# Mutational analysis of a minibinder against 2-hydroxy-acid oxidase

The target is 2-hydroxy-acid oxidase from Actinomycetes.

Target sequence: MPPADPPDLHLTRAARRAFPGPAALLGDPAHRERSRRYLADLARQAGQELPAGLFDPASGSPGQSYAEMAETLVRELVPPDEPVDLLVLAFSGHDMLPGRATATYLSHVCPGNPLSFAVCDQGSAAPFSGLRIAHAYAASGDCRRAVLIAVEQAVLPYRTPTPGPARHQGVAMLYATTTARPAAPDGNARMTVLRQHPDVAAGDVAALAAAELATLSAGCPDARVVLGAALAAAWPAHPTGRVTVTPPGQPVTGLWWTLLDRTAVGAPRTGPVLAADYDPELRYLCLVGWDDAGTPDDGRPDPGR

Starting binder sequence: GEDGFLDLLKEALEEVQKVFDKLPEEFQDDKYKFDVFLQLPFNGKIINIEVNISPKQLKKMLKAL

A model of the two together, with the target as the first chain:
Amino acid sequence: MPPADPPDLHLTRAARRAFPGPAALLGDPAHRERSRRYLADLARQAGQELPAGLFDPASGSPGQSYAEMAETLVRELVPPDEPVDLLVLAFSGHDMLPGRATATYLSHVCPGNPLSFAVCDQGSAAPFSGLRIAHAYAASGDCRRAVLIAVEQAVLPYRTPTPGPARHQGVAMLYATTTARPAAPDGNARMTVLRQHPDVAAGDVAALAAAELATLSAGCPDARVVLGAALAAAWPAHPTGRVTVTPPGQPVTGLWWTLLDRTAVGAPRTGPVLAADYDPELRYLCLVGWDDAGTPDDGRPDPGR
Amino acid sequence: GEDGFLDLLKEALEEVQKVFDKLPEEFQDDKYKFDVFLQLPFNGKIINIEVNISPKQLKKMLKAL
């Protein structure tokens, strides 16, 4: 079957959530001790000792497992009577609280018992790779709804020279095909482009990103642009008009969190949107865009803004 | 696109299809899902993908890829 034009995948709902509280799994002393032993072994492999107090209930330090974060987001995002055909979880760091196969668990708890992927080891590119899987599956003609979830944990079992992510957080997006799209124009942004460029050196990324954004915005001169922090850092002369730069510290979730932030400068709920990020370790430039049907409401007020 | 990610995923899933094709017909039902772990040599690293998939879902995914 030759490749066809992209199917009309529409971003229809979204959810964002911080997870500062402790994992429910750690309420059981046996599970807590198994988790402590696992993390102590990881710290020893790095030539270190596990930080004291990591499992102190008052601190909540290890955060929640990726499965717990993703399940919470699925329950906020997916009505029980709207089955999902595909679920993709994207992350990069090791889960601090491994316990079972995460893709299997999420398929079980998500309405529709979807085909489920858990994709890691792709840094900030992972959510874009997840969208490529969703786009391909939608081309089959049998996919009505797909969920993409990106998650990060803000703790490591050992010290590193580069700080880990700043917050335990996740973002989830519900995509629907044209035949499953709601009639109302509420939260209905059609995905128009999805591109990943491998093997892009830091010295080359600014020129490539500028060329891509010029091409993609040529038919949409009033498009808003969201840049990942690492892309902006690699592109000092990036445009400033109608551009929002992601705060640093959340390489996997940060771009998407910023995209969905109601209070972000230059983030109206309607109009064309382009989002781009760069992973300097993987040397990967990624871009995605939606037309002017409007991005969905994440269902939560943005606290403290 | 040009990075070969979906081609590598397709190749890995085709190997899984060979295993699933050997299953008895009663296991070709959607209710029999399997946990599959893939390791793809991609972009200078080995990336890990866990897939929870039925034989019917696998056929749909391969048709799409």
């Amino acid at each position: 079957m030759p490749p066809a034009d992209p199917p009309d995948l529409h971003l229809t709902r979204a959810a964002r959530r911080a997870f500062p509280g402790p994992a429910a799994l750690l309420g059981d002393p046996a599970h807590r001790e198994r988790s402590r032993r696992y993390l102590a072994d990881l710290a020893r492999q790095a030539g270190q000792e596990l930080p004291a107090g990591l499992f102190d209930p008052a601190s909540g330090s290890p955060g929640q497992s990726y499965a717990e974060m993703a399940e919470t987001l699925v329950r906020e995002l997916v009505p029980p009577d709207e089955p999902v055909d595909l679920l993709v979880l994207a992350f990069s760091g090791h889960d601090m609280l491994p316990g079972r196969a995460t893709a299997t668990y999420l398929s079980h708890v998500c309405p529709g018992n979807p085909l489920s992927f858990a994709v890691c080891d792709q840094g900030s590119a992972a959510p874009f790779s997840g969208l490529r899987i969703a786009h391909a599956y939608a081309a089959s003609g049998d996919c009505r709804r797909a969920v993409l979830i990106a998650v990060e944990q803000a703790v490591l079992p050992y010290r590193t020279p580069t700080p880990g992510p700043a917050r335990h957080q996740g973002v989830a997006m519900l995509y629907a095909t044209t035949t499953a799209r709601p009639a109302a124009p509420d939260g209905n942004a059609r995905m128009t482009v999805l591109r990943q460029h491998p093997d892009v050196a830091a010295g080359d990324v600014a020129a490539l990103a500028a060329a891509e954004l010029a091409t993609l915005s040529a038919g949409c001169p009033d498009a808003r642009v969201v840049l990942g922090a690492a892309l902006a850092a690699a592109w000092p002369a990036h445009p400033t008009g109608r551009v929002t730069v992601t705060p640093p510290g959340q390489p996997v979730t940060g771009l998407w969190w910023t995209l969905l932030d109601r209070t972000a400068v230059g983030a109206p709920r309607t109009g064309p949107v382009l989002a781009a990020d760069y992973d300097p370790e993987l040397r990967y430039l990624c871009l995605v865009g939606w037309d002017d049907a409007g991005t969905p409401d994440d269902g939560r007020p943005d606290p403290g803004r | 696109g040009e990075d070969g990610f979906l081609d590598l995923l397709k190749e890995a899933l085709e190997e899984v299809q060979k295993v699933f094709d050997k299953l008895p017909e009663e296991f070709q039902d959607d209710k029999y899902k399997f946990d599959v772990f893939l390791q793809l040599p991609f972009n200078g690293k080995i990336i890990n993908i866990e897939v929870n998939i039925s034989p019917k879902q696998l056929k749909k995914m391969l048709k799409a890829l």

All structures here are computed, and every binding outcome is a prediction drawn from a modeled interface rather than a measurement.

## The binder's N-terminus, second helix and loops

Round 1 mutates binder aspartate 3 to valine. Asp3, in the N-terminal loop, forms a salt bridge with target Arg132, lies against Pro198 and Tyr284, and hydrogen bonds to that tyrosine. The variant is a poorer predicted binder, so the starting design remains the current lead. Val3 only grazes target Pro198, and binder Phe5 trades target Arg132 for Gln122. Binder Ile49 and Met61 also lose contact with target Val119 and Phe117, respectively. The likely cause is removal of a carboxylate that suits both the arginine's charge and the tyrosine's hydroxyl.

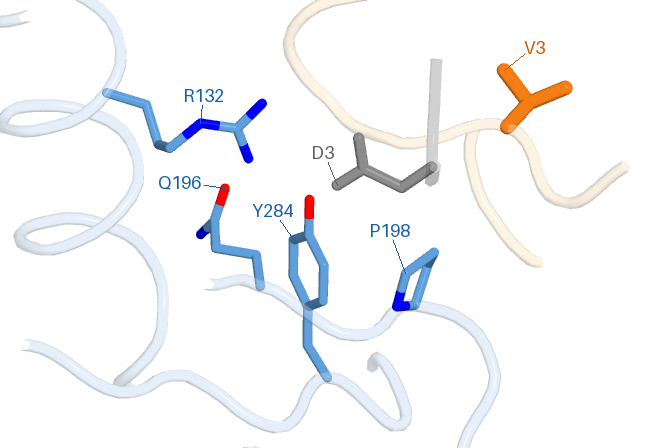
Binder aspartate 3 to valine, with the old side chain in gray, the new one in orange, and target Arg132, Gln196, Pro198 and Tyr284 in blue. These views use one predicted model apiece and draw its polar contacts as dashes; some don't hold up in repeat predictions, and the text doesn't count them.

Round 2 combines two binder mutations, phenylalanine 27 to leucine and methionine 61 to isoleucine. Phe27 is a loop residue with no stable target contact, while Met61, in the second helix, rests on target Leu115, Phe117 and Tyr137. The result is a better predicted binder, and both mutations enter the current lead. Ile61 keeps target Leu115 and Tyr137 but not Phe117, and binder Gln57 gains a hydrogen bond to the backbone of target Asn113. Binder Phe5 and Ala64 lose their contacts with target Arg132 and Ser140, respectively. This round alone cannot assign the gain to either mutation.

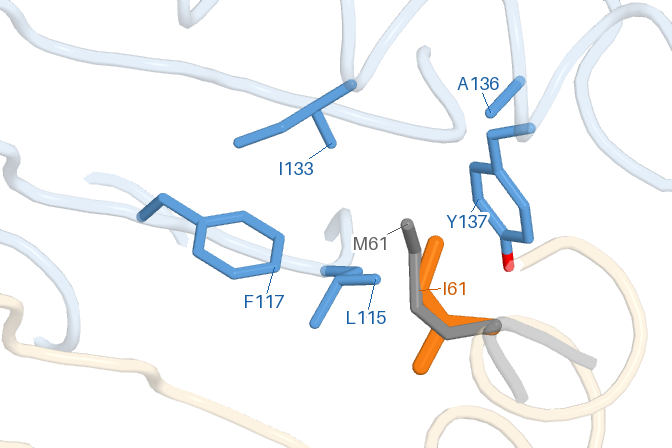
Binder methionine 61 to isoleucine, with target Leu115, Phe117, Ile133, Ala136 and Tyr137.

Round 3 changes binder serine 54 to asparagine, at a loop position that makes no lasting contact with the target. Predicted binding is about the same, and the current lead keeps serine. Asn54 also finds no partner on the target, which probably explains why this polar exchange matters little.

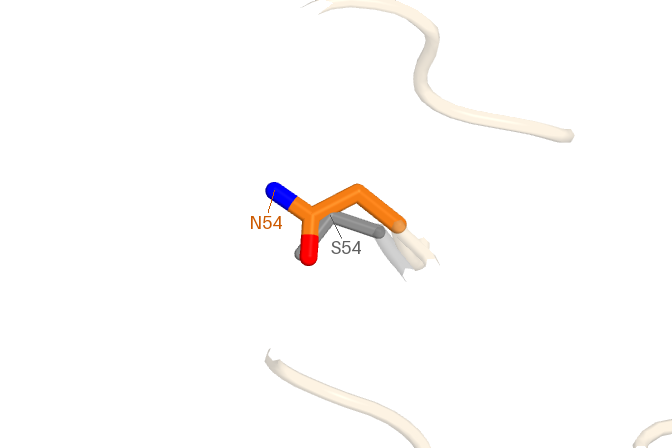
Binder serine 54 to asparagine, with no target residue near enough to draw.

## The binder's strands

Round 4 mutates binder aspartate 35 to glutamate. From the first strand, Asp35 hydrogen bonds to target Thr104. This design is a poorer predicted binder and is set aside. Glu35 lies against target Ala101 without making the threonine bond, and binder Gln57 loses its bond to target Asn113. Since the charge is unchanged, the extra methylene probably carries the carboxylate out of register with the threonine.

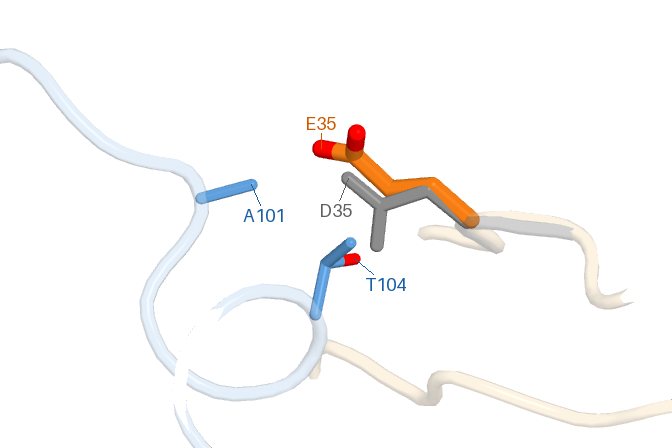
Binder aspartate 35 to glutamate, beside target Ala101 and Thr104.

Round 5 changes binder glutamate 50 to leucine in the second strand. Glu50 nestles against target Ala101, Thr102 and Ala103, hydrogen bonds to the backbone of the latter two, and pairs its own backbone with target Ala118. A far poorer predicted binder results, and glutamate stays. Leu50 preserves the backbone pairing but otherwise touches only target Ala103. Target Thr102 and Ala103 begin a helix, where exposed backbone amides typically favor a negatively charged acceptor. Glutamate likely caps this helix end, which a hydrocarbon side chain cannot do.

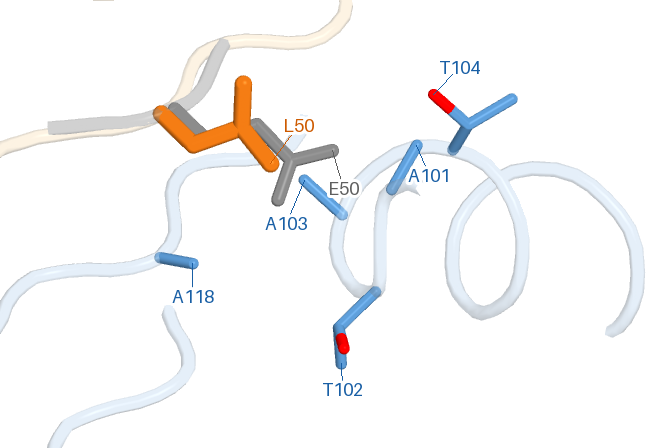
Binder glutamate 50 to leucine, with target Ala101, Thr102, Ala103, Thr104 and Ala118.

## The interface rim and the patch around target Tyr137

Round 6 mutates binder glycine 1 to isoleucine. The terminal glycine only brushes target Arg132. The variant is a comparable predicted binder and is not adopted. Ile1 makes an equally marginal contact with target Gln196, so the added hydrophobic surface seems to find nowhere to bury itself.

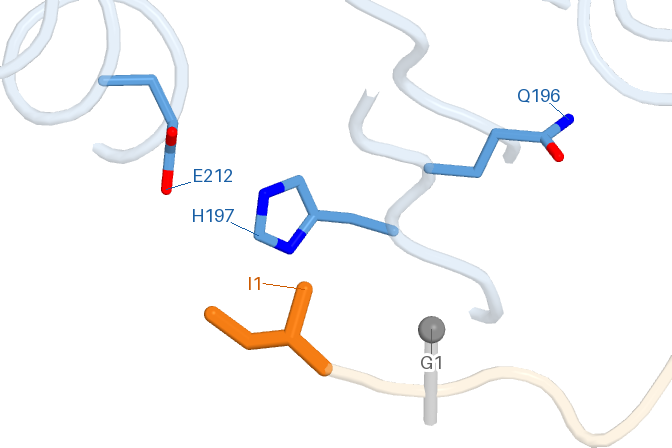
Binder glycine 1 to isoleucine, with the old binder overlaid on the new pose near target Gln196, His197 and Glu212.

Round 7 changes binder lysine 45 to histidine, where the second strand leans on target Leu282. Predicted binding is essentially unchanged, and the current lead retains lysine. His45 meets the same leucine, suggesting that either a ring or the aliphatic stem of lysine can supply this contact.

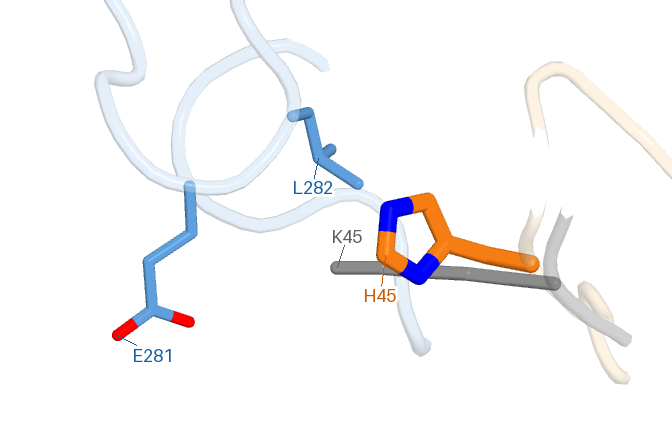
Binder lysine 45 to histidine, next to target Glu281 and Leu282.

Round 8 mutates binder isoleucine 61 to leucine. In the current lead, Ile61 sits against target Leu115 and Tyr137. The leucine variant is a poorer predicted binder and is dropped. Leu61 keeps both contacts and adds target Phe117, while binder Ala64 regains target Ser140. However, binder Gln57 loses its bond to target Asn113, and binder Lys60 parts from target Tyr137. Leucine's different branching may seat the helix less favorably for these neighbors.

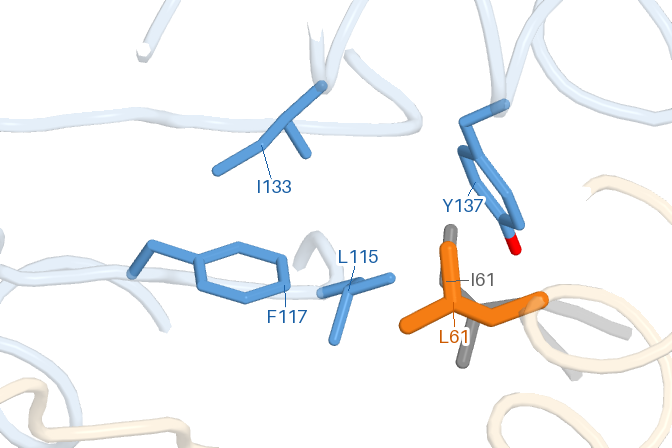
Binder isoleucine 61 to leucine, among target Leu115, Phe117, Ile133 and Tyr137.

Round 9 returns binder isoleucine 61 to methionine, again replacing the side chain that meets target Leu115 and Tyr137. This is an equivalent predicted binder, so Ile61 stays. Met61 reaches target Phe117 as leucine does, and binder Ala64 again meets target Ser140, but the contacts of binder Gln57 and Lys60 survive. Flexible methionine may fit the patch without disturbing its neighbors. Because this variant differs from the start only by Leu27, it points to that mutation as the source of the gain in round 2, although no direct contact explains the effect.

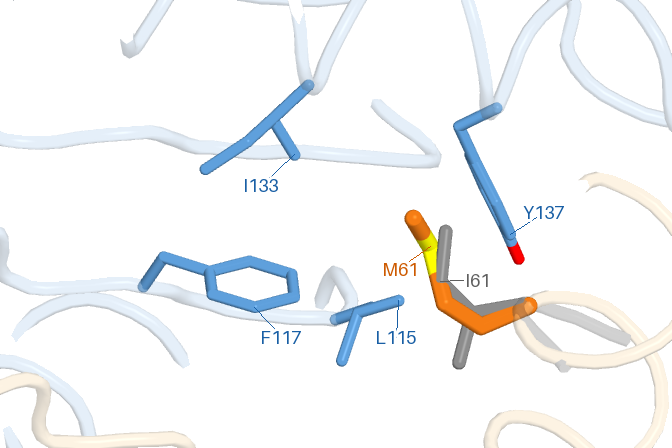
Binder isoleucine 61 to methionine, among target Leu115, Phe117, Ile133 and Tyr137.

## The binder's loops and first helix

Round 10 changes binder asparagine 43 to leucine in the loop between the strands. In the current lead, Asn43 has only glancing contact with target Pro198 and Tyr284. The mutation gives a poorer predicted binder and is not kept. Leu43 settles against target Leu282, and binder Phe5, Lys31 and Phe42 gain contacts with target Arg132, Asn113 and Asp199, respectively. Binder Lys33, however, loses its hydrogen bonds to target Ser107, Asn113 and Pro114. That loss may contribute, or leucine may suit the turn less well than asparagine.

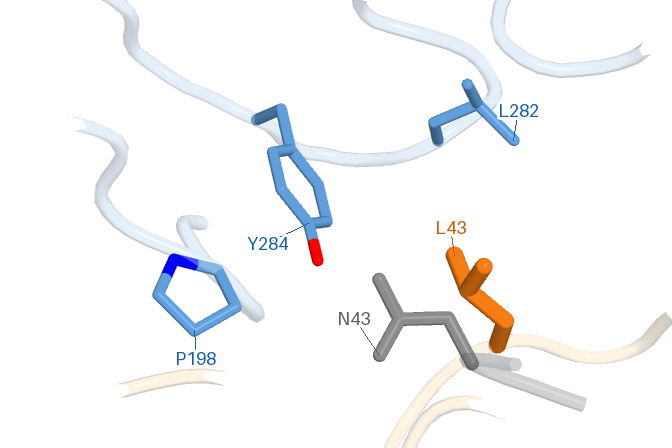
Binder asparagine 43 to leucine, with target Pro198, Leu282 and Tyr284.

Round 11 mutates binder lysine 22 to serine, at a position in the first helix with no persistent target contact. The variant is a better predicted binder and becomes the current lead, carrying Ser22 alongside Leu27 and Ile61. Ser22 does not engage the target either, so the contacts leave this improvement unexplained.

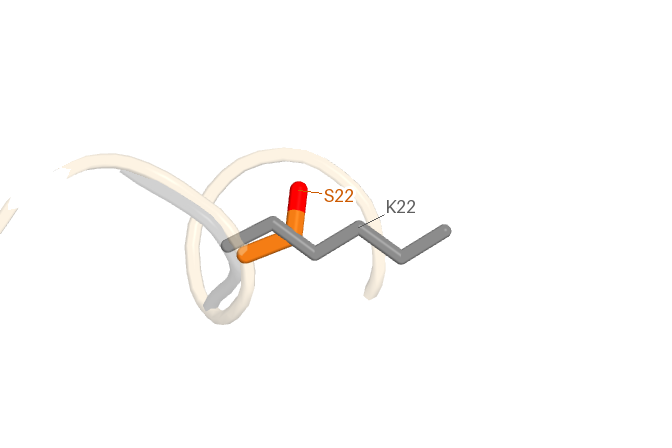
Binder lysine 22 to serine, with no target residue close enough to show.

Round 12 pairs two binder loop mutations, lysine 33 to aspartate and glycine 44 to threonine. Lys33 hydrogen bonds to target Ser107 and the backbone of Asn113 and Pro114, whereas Gly44 has no regular target partner. The pair yields a similar predicted binder, and neither mutation is retained. Asp33 bonds to target Thr104 as binder Asp35 loses that bond, and Thr44 stays off the target. Binder Lys31 takes over the former bonds of Lys33, while binder Phe42 leaves target Tyr284 and binder Asn48 loses its backbone bond to target Asp121. The handover probably cushions the change, since the same target groups still meet a lysine and an aspartate.

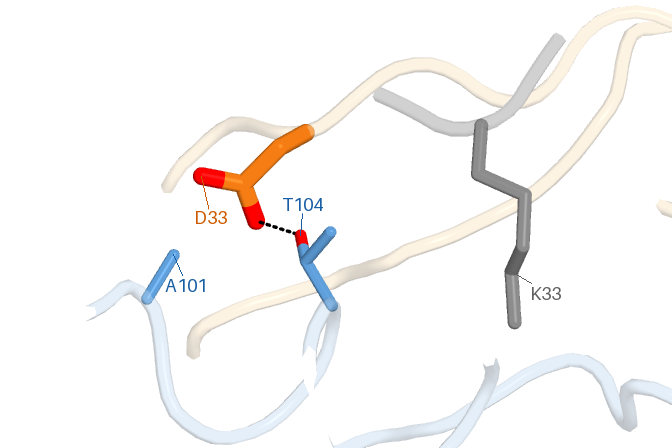
Binder lysine 33 to aspartate, with the old binder overlaid on the new pose beside target Ala101 and Thr104.

## The binder's first strand, second helix and chain ends

Round 13 mutates binder aspartate 35 to isoleucine and lysine 60 to arginine. Asp35 bonds to target Thr104, and Lys60, in the second helix, lies along target Tyr137 and Asp142. The combination is a far poorer predicted binder, leaving the current lead in place. Ile35 touches target Ala101 and Thr104 without a hydrogen bond, while Arg60 keeps the lysine's partners. Binder Asn52 loses contact with target Ala103, although binder Glu50 gains a bond to target Thr104 and binder Ala64 meets target Ser140. Loss of the aspartate is a plausible cause, but the two mutations are not separated.

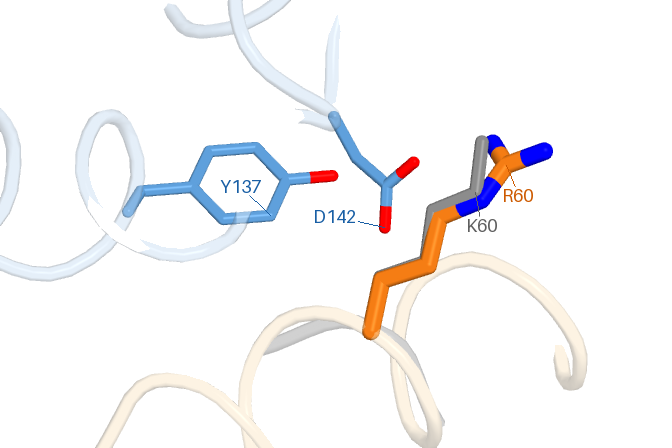
Binder lysine 60 to arginine, with target Tyr137 and Asp142.

Round 14 changes binder glycine 1 to serine and lysine 59 to glutamate. Gly1 skims target Arg132, and Lys59, in the second helix, has no sustained target contact. The design is neither a better nor a poorer predicted binder, and it is not carried forward. Ser1 hydrogen bonds to target Arg132, while Glu59 remains unengaged. A bond from a mobile, exposed terminus may be worth little in competition with water.

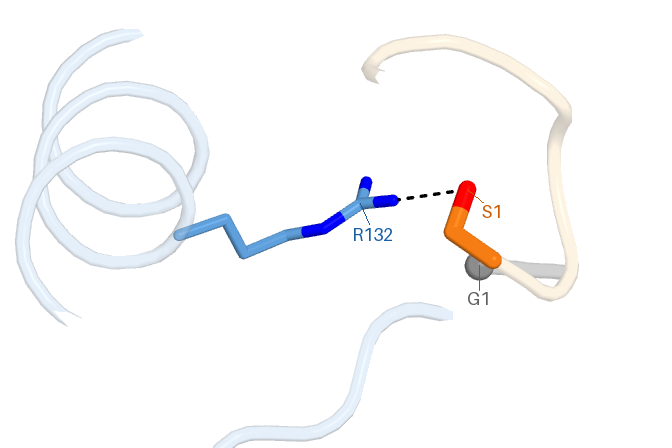
Binder glycine 1 to serine, beside target Arg132.

Round 15 mutates binder isoleucine 61 to tryptophan and alanine 64 to leucine. Both original residues contact target Tyr137 from the second helix, and Ile61 also meets target Leu115. This variant is a far poorer predicted binder and is discarded. It cannot be placed reliably on the target, so its new contacts are unknown. Two enlarged side chains on one helix face may overcrowd the patch, though neither can be blamed individually.

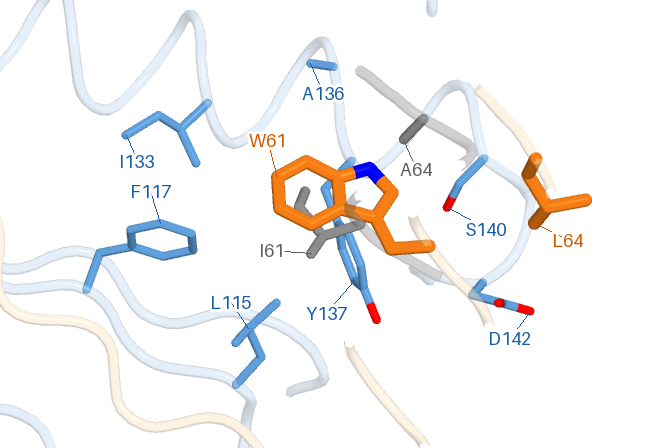
Binder isoleucine 61 to tryptophan and alanine 64 to leucine, with target residues including Leu115, Phe117, Tyr137 and Ser140.

Round 16 changes binder glycine 1 to serine alone, replacing the residue that lightly contacts target Arg132. Predicted binding holds level, and glycine remains in the current lead. Here Ser1 merely grazes target Arg132, Gln196, His197 and Pro198. The hydrogen bond of round 14 does not recur, consistent with a loosely held terminus.

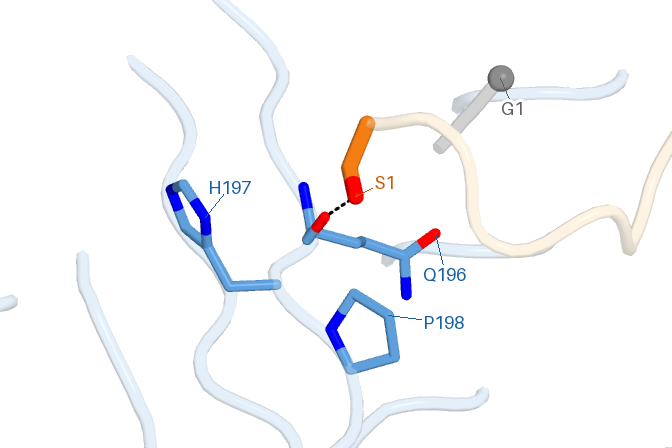
Binder glycine 1 to serine, with the old binder overlaid on the new pose near target Gln196, His197 and Pro198.

Round 17 mutates binder aspartate 35 to isoleucine and lysine 60 to asparagine. Asp35 supplies the bond to target Thr104, and Lys60 contacts target Tyr137 and Asp142. The outcome is a far poorer predicted binder, and neither mutation is kept. Asn60 retains the lysine's partners, while Ile35 again lies against target Ala101 and Thr104 without bonding. As in round 13, binder Glu50 gains a bond to target Thr104 and binder Asn52 loses target Ala103. The recurring pattern casts suspicion on the shared Ile35, although it is never tested alone.

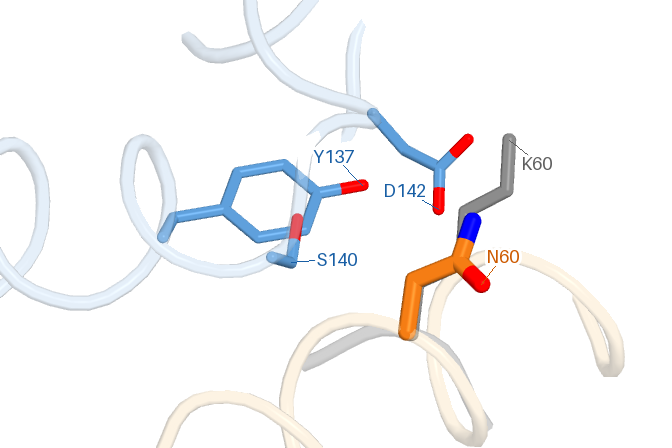
Binder lysine 60 to asparagine, with target Tyr137, Ser140 and Asp142.

## The interface as a whole

The best design is the lead from round 11, a far better predicted binder than the start, with a confidently modeled interface. It carries lysine 22 to serine, phenylalanine 27 to leucine and methionine 61 to isoleucine.

Final binder sequence: GEDGFLDLLKEALEEVQKVFDSLPEELQDDKYKFDVFLQLPFNGKIINIEVNISPKQLKKILKAL

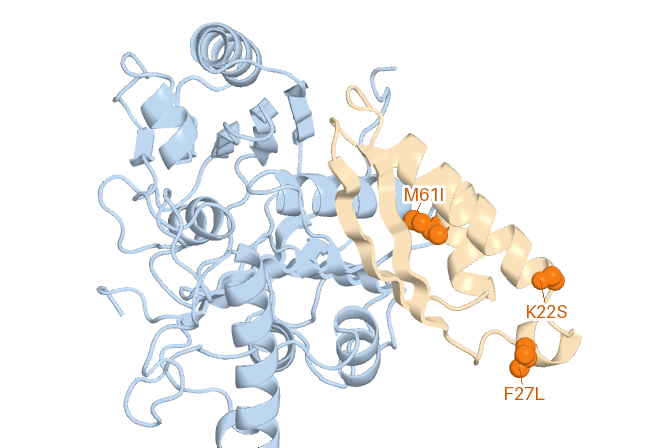
The final complex, with the target in pale blue, the binder in pale orange and the side chains that differ from the start as orange spheres.

The predictions favor a binder whose second strand pairs with the target backbone, joining binder Asn48, Glu50 and Asn52 to target Cys120, Ala118 and Ser116. Nearby, binder Phe5, Leu9, Ile49, Val51 and Ile53 cover the hydrophobic surface of target Leu115, Phe117, Val119 and Ile133, although these binder positions are not varied.

Three acidic binder residues appear to anchor the interface: Glu50 at the helix end formed by target Thr102 to Thr104, Asp35 at target Thr104, and Asp3 at target Arg132 and Tyr284. The models also place a binder lysine by target Ser107, Asn113 and Pro114, from either position 33 or 31. Binder position 61 favors isoleucine or methionine against target Leu115 and Tyr137. Ser22 and Leu27 are favored without steady target contacts, and binder positions 1, 45, 54 and 59 tolerate the substitutions tried.

The predictions argue against hydrophobic replacements for the acidic anchors, a longer acid at binder position 35, leucine at 43 or 61, and added bulk at 61 and 64 together.